# Nanobody variants against a YbjN domain-containing protein

The target is a YbjN domain-containing protein from Actinomycetota.

Target sequence: MREVLETRIDAWLEDPESDVEYAEELEGRWAVRMKQETRDATTVWFAPGTRSLSYEAYVLPVPEGSTSVYEQALIRNSRSWRAFFALDGEGGLVLRGRLAASQVNHEELDRVLGEIYDMVEVAFRSLVHAAFSSREKSV

Starting nanobody, numbered sequentially along the chain: EVQLVESGGGQVETGGSLRLSCQASGSTSSVNAYAWFRQRPGKEREFVATIIIREEIKTYGSSVKGRFTISRDNAKSTVYLQMNSLKPEDTAVYYCYALRNGKESWGQGTQVTVSS

All structures and binding outcomes here are computational predictions, and none has been measured.

## CDR2 and the other loops

The first variant combines E55D in CDR2 with G102R in CDR3, and computed binding goes up. Binder E55 hydrogen-bonds to target W45, whereas the shorter D55 rests against target T43 and bonds through its backbone to target R33. In CDR3, R102 keeps the glycine's main-chain hydrogen bond with target E64 and adds a side chain that lies against target E64 and G91.

A closer fit in CDR2 or more buried surface in CDR3 could each explain the gain. Both swaps carry forward into the incumbent, the best design so far.

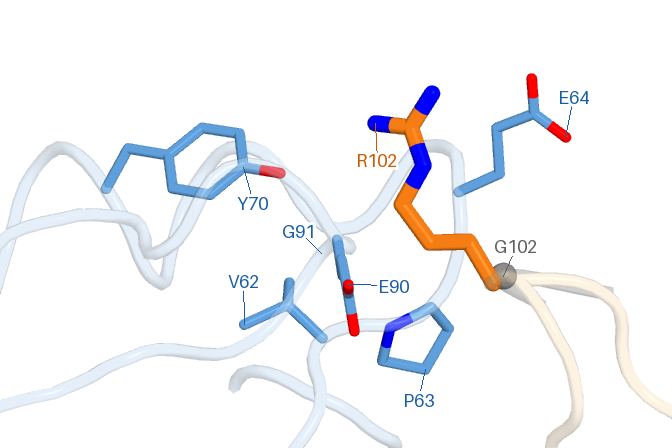
Binder G102R near target V62, P63, E64, Y70 and G91, with the old residue gray, the new one orange and target residues blue. In every panel, a dashed line is a polar contact in that particular model; the text counts only contacts that most of the models share.

Next, N32I in CDR1 is paired with the reversion D55E. This variant is predicted to bind far worse than the incumbent. Binder position 32 touches target P61 with either side chain. Binder E55 regains its bond to target W45 but gives up target R33 and T43, and binder K58 loses a backbone hydrogen bond to target D40. The extra methylene of glutamate may nudge CDR2 out of place, although N32I could share the blame. Neither swap is kept.

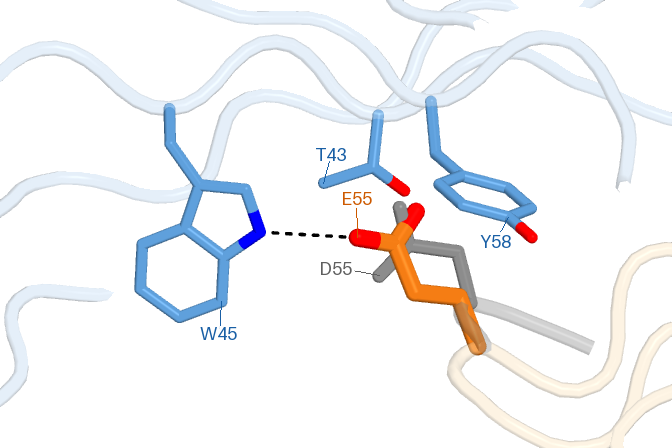
Binder D55E beside target T43, W45 and Y58.

## The CDR2 stretch near target R39 and D40

With I52M and T59I together, computed binding goes down sharply. Binder M52 meets the same target residues as I52: Y58, L60, P61 and F124. Binder I59 still touches target F124, but lacks the hydroxyl that T59 offers to the backbone of target T38, and it leaves target R39. Backbone hydrogen bonds also disappear between binder D55 and target R33, and between binder K58 and target D40.

Losses beyond the swapped sites suggest that one or both new shapes disturb the seating of CDR2. The incumbent stays.

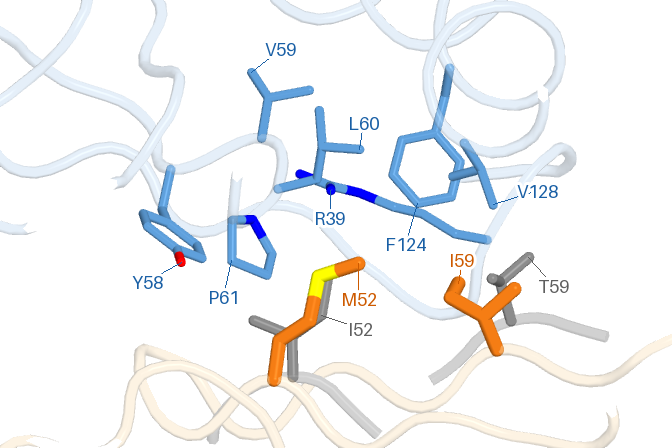
Binder I52M and T59I among target R39, Y58, L60, P61 and F124.

A variant carrying R54K and K58I is predicted to bind better. Binder K54 still leans on target Y58, though the arginine's salt bridges to target E56 and D88 are gone. Binder I58 preserves the backbone bonds to target D40. Elsewhere, binder F47 reaches target F132, binder I57 reaches target Y58, and the backbone of binder E56 bonds to target R33.

Isoleucine favors an extended backbone and may steady this stretch, but its effect cannot be separated from that of R54K. The salt bridges appear dispensable, at least in this combination. Both swaps join the incumbent.

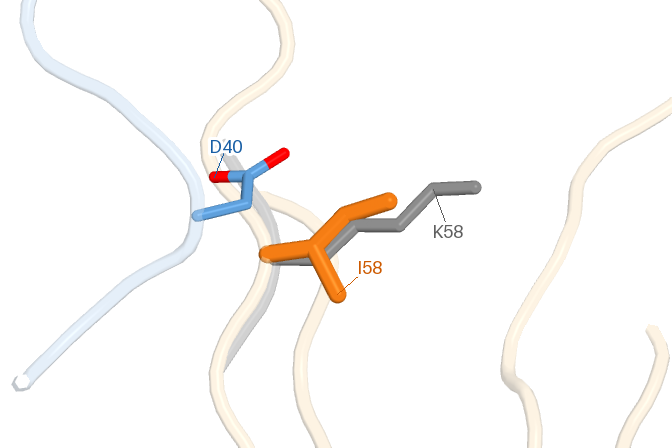
Binder K58I next to target D40.

I57W, tried alone, is expected to reduce affinity greatly. Binder I57 fits against target R39 and Y58. Tryptophan keeps the R39 contact and hydrogen-bonds to the backbone of target A41, but binder positions 57 and 52 both lose target Y58. Binder D55 parts from target R33 and T43, and binder E44 comes close to the like-charged target E136.

The indole is probably too bulky for this site, and new contacts farther away, at target F132 and S133, do not make up for it. The incumbent keeps I57.

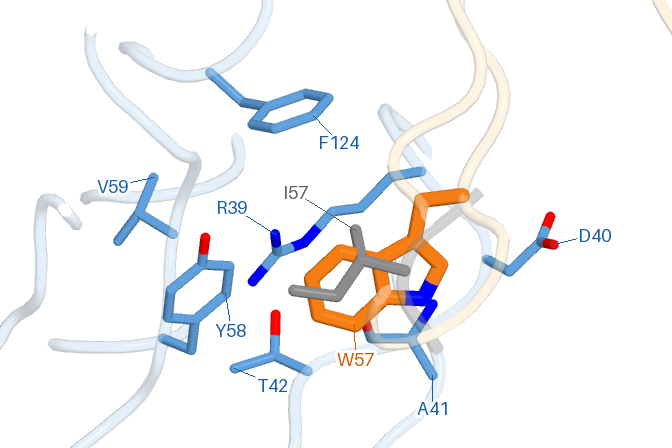
Binder I57W with target R39, D40, A41, Y58 and F124.

## Around target P61 and the C-terminal region

Pairing A33F in CDR1 with E104D in CDR3 leaves computed binding about the same. Binder A33 only grazes target P61, while F33 settles against both P61 and target F132. Binder D104 retains the salt bridge to target R135 but loses the longer glutamate's packing against it. Binder N32, F47 and I57 also lose touch with target P61, F132 and Y58, respectively. The gains and losses may simply cancel, and neither swap is carried forward.

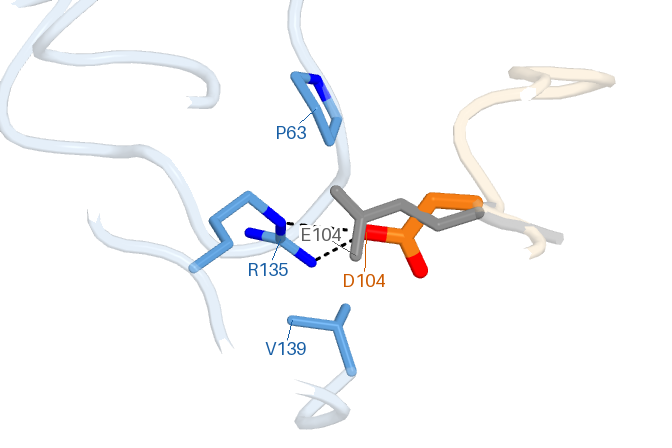
Binder E104D near target P63, R135 and V139.

The single swap T59M, at the end of CDR2, is expected to enhance affinity. Binder T59 bonds to the backbone of target T38 and touches target R39 and F124. Methionine gives up T38 and R39 and lies along the target helix at F124, R125 and V128. Binder I57 gains target F124, binder L99 gains target F132, and binder F47 trades F132 for target H129.

A long, flexible, nonpolar side chain seems worth more here than the threonine's hydrogen bond. The branched isoleucine tried earlier alongside I52M reaches only target F124, which suggests that length matters too. This variant becomes the incumbent.

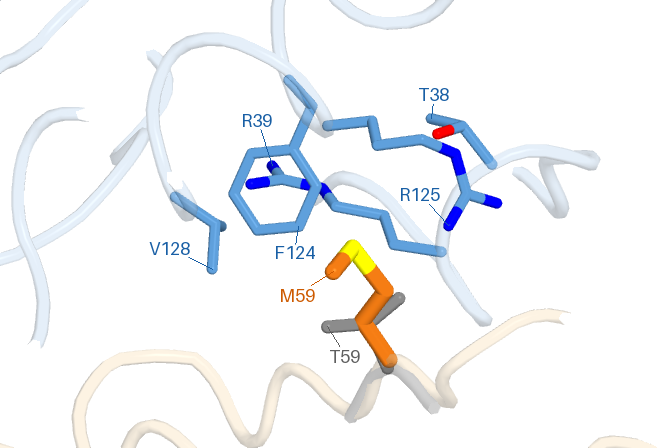
Binder T59M with target T38, R39, F124, R125 and V128.

L99Y in CDR3 sends computed binding far down. Binder L99 sits among target P61, P63 and F132, a nonpolar cluster well matched to leucine. Tyrosine keeps the prolines and bonds to the backbone of target V62, but loses F132. Meanwhile, binder R102 loses its own bond to V62, its contact with P63 and its main-chain bond with target E64. The longer tyrosine apparently displaces its neighbor from this target loop, so L99 stays.

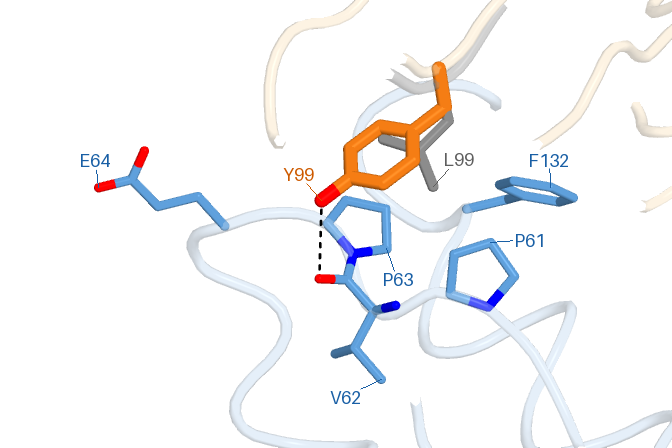
Binder L99Y beside target P61, V62, P63, E64 and F132.

## CDR2 against the target's strands

The D55I variant is predicted to bind much worse. In the current incumbent, binder D55 touches target T43, hydrogen-bonds to target W45 and bonds through its backbone to target R33. Isoleucine does none of this and contacts target Y58 instead. The nanobody shifts, pulling binder I52 off target Y58 and L60 and bringing binder K65 near the like-charged target R125. A nonpolar side chain cannot accept a hydrogen bond, and losing that anchor plausibly lets the loop slide. The swap is dropped.

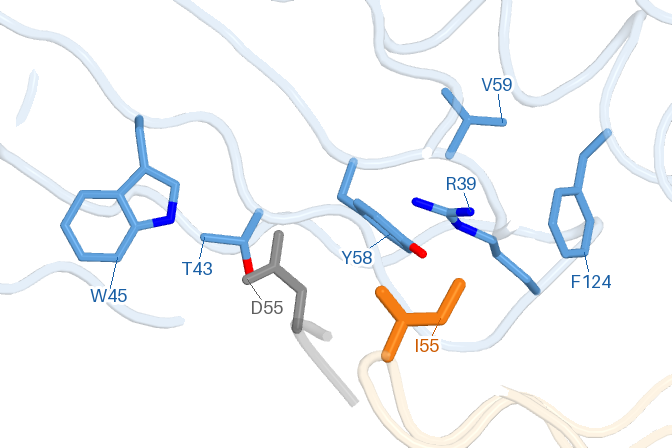
Binder D55I among target R39, T43, W45 and Y58.

When I52K and I57V are made together, computed binding drops steeply. Binder I52 nestles among target Y58, L60, P61 and F124. Lysine keeps only Y58 and forms a salt bridge with target D88. Binder V57 also keeps Y58 while losing target R39 and F124. The binder reorients, with its N32 moving from target P61 to E90.

Burying a charge in a nonpolar patch is costly, which may be why the lysine turns to an acidic partner. The smaller valine may contribute to the loss as well, and neither swap is adopted.

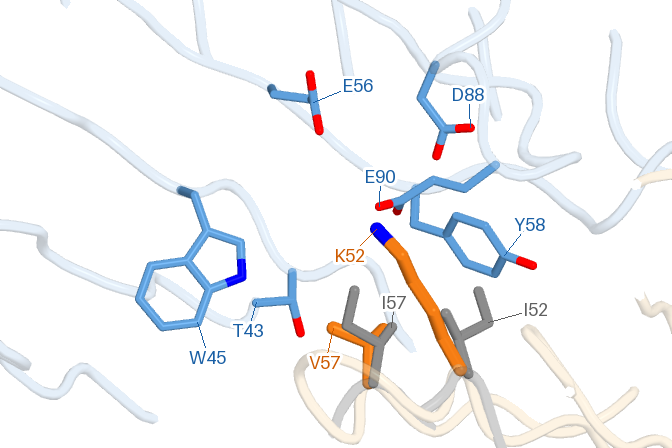
Binder I52K and I57V near target T43, W45, Y58 and D88, with the old binder overlaid on the new pose.

For D55S, a large reduction in affinity is expected. Serine preserves the backbone bond to target R33 but no longer engages target T43 or W45. A new salt bridge between binder K54 and target D88 does not compensate. Taken with the glutamate and isoleucine variants, this suggests that the site needs the particular reach and carboxylate of aspartate, since neither polarity nor negative charge alone seems sufficient. D55 remains.

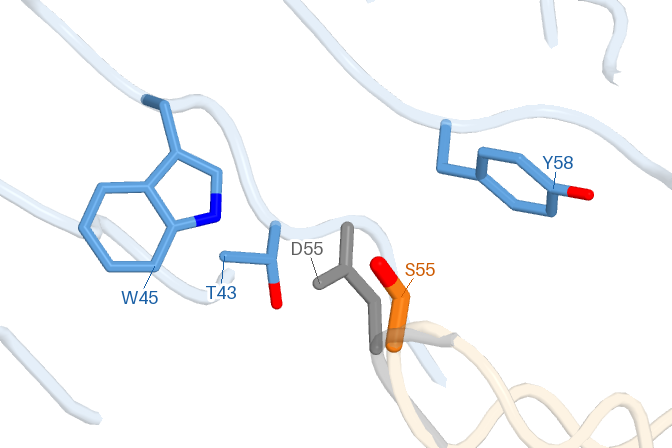
Binder D55S next to target T43, W45 and Y58.

On its own, I57V is predicted to bind worse. Valine, one carbon shorter, still touches target R39 but falls short of target Y58 and F124. The adjacent binder I58 also stops resting against target D40. The extra carbon of isoleucine probably fills the space beside the aromatic rings, and the incumbent is unchanged.

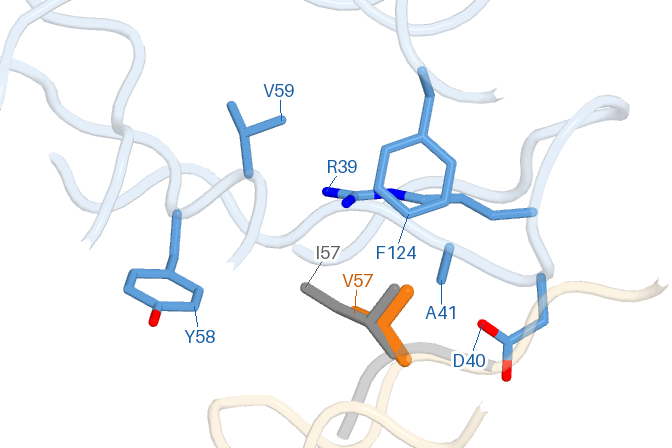
Binder I57V with target R39, D40, Y58 and F124.

At the same position, I57Q lowers computed binding by a wide margin. Where isoleucine fits against target R39, Y58 and F124, glutamine only brushes target T43 and Y58. The nanobody moves, and binder N32, F47 and I52 lose target P61, H129 and L60, respectively. A polar amide seems poorly suited to this largely nonpolar space. Isoleucine is retained, having outperformed larger, smaller and more polar replacements.

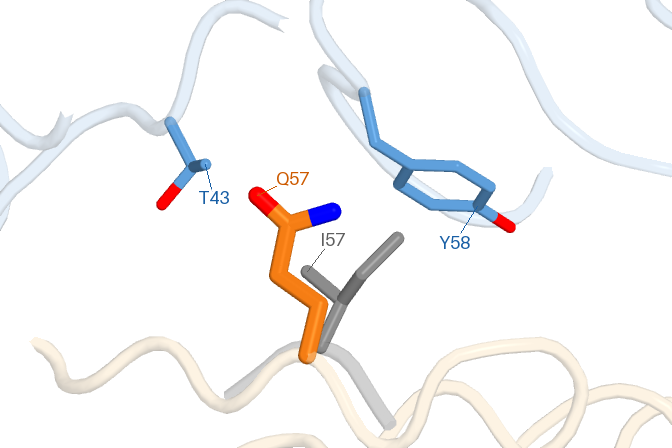
Binder I57Q near target T43 and Y58, with the old binder superposed on the new pose.

The pair E56M and I58N is expected to reduce affinity. Both binder positions keep their backbone hydrogen bonds, 56 to target R33 and 58 to target D40. However, N58 lacks the isoleucine's packing against D40, and binder I57 loses target F124. Asparagine is less inclined toward an extended backbone and may loosen this stretch. The contacts do not reveal what E56M contributes. Both swaps are set aside.

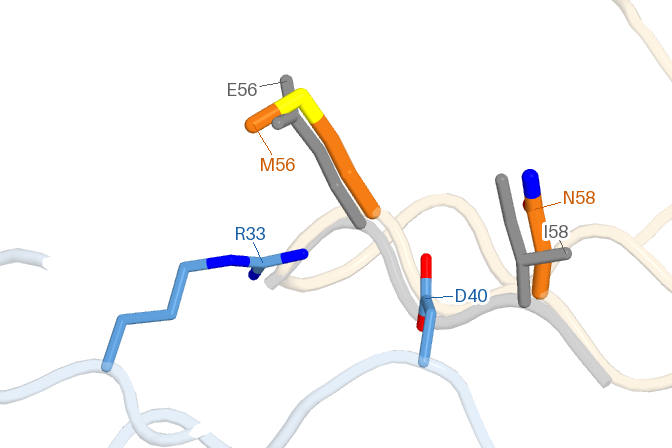
Binder E56M and I58N beside target R33 and D40.

## CDR3 at target F132

With Y97P and L99P, the nanobody is predicted to bind far worse. Binder Y97 lies against target F132, which P97 scarcely reaches. Binder P99 keeps target P63 and F132 but loses P61, and binder R102 loses its hydrogen bonds to target V62 and E64 along with its P63 contact. New contacts from binder A33, A35 and T50 do not offset this.

Proline restricts the backbone and removes an amide hydrogen, so either swap could distort CDR3. Neither is kept.

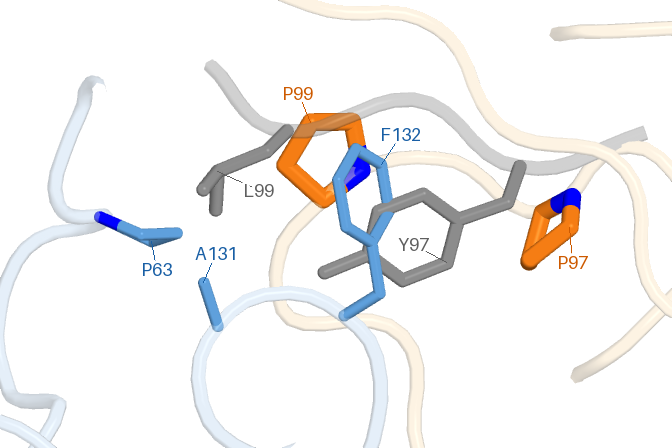
Binder Y97P and L99P near target P63, A131 and F132, with the old binder overlaid on the new pose.

## The whole interface

The best design overall is the incumbent established by T59M. It carries R54K, E55D, K58I, T59M and G102R, and is predicted to bind far better than the starting nanobody, with a confidently modelled interface.

Final sequence: EVQLVESGGGQVETGGSLRLSCQASGSTSSVNAYAWFRQRPGKEREFVATIIIKDEIIMYGSSVKGRFTISRDNAKSTVYLQMNSLKPEDTAVYYCYALRNRKESWGQGTQVTVSS

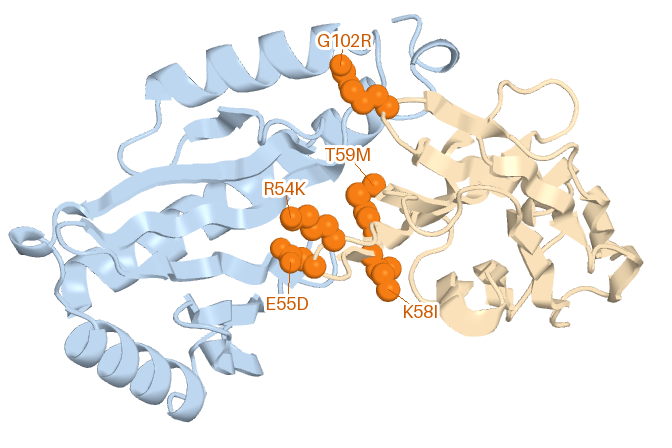
The final complex, with the target pale blue, the binder pale orange and the side chains that differ from the start as orange spheres.

The predictions favor a binder whose CDR2 combines closely fitted nonpolar side chains with backbone hydrogen bonds to target R33 and D40. Single swaps give the firmest guidance: aspartate at binder 55 for target T43 and W45, isoleucine at 57 between target R39, Y58 and F124, and methionine at 59 along target F124, R125 and V128. Binder I52 on the patch around target L60, and K54 together with I58, are also favored, though only paired swaps support them.

In CDR3, the predictions favor leucine at 99 against target P61, P63 and F132, leaving room for binder R102 along target V62 to E64. The aromatic binder Y97 and framework F37 help cover target F132, and framework F47 rests on target V128 and H129, though their separate contributions are untested.

The changes to avoid are a different size or polarity at binder 57, replacement of the aspartate at 55, and a bulky tyrosine at 99. Less certainly, so are a charge at 52 and prolines at 97 and 99. In these models, a new hydrogen bond or salt bridge does not repay the loss of close packing or of the backbone bonds that seat the loops.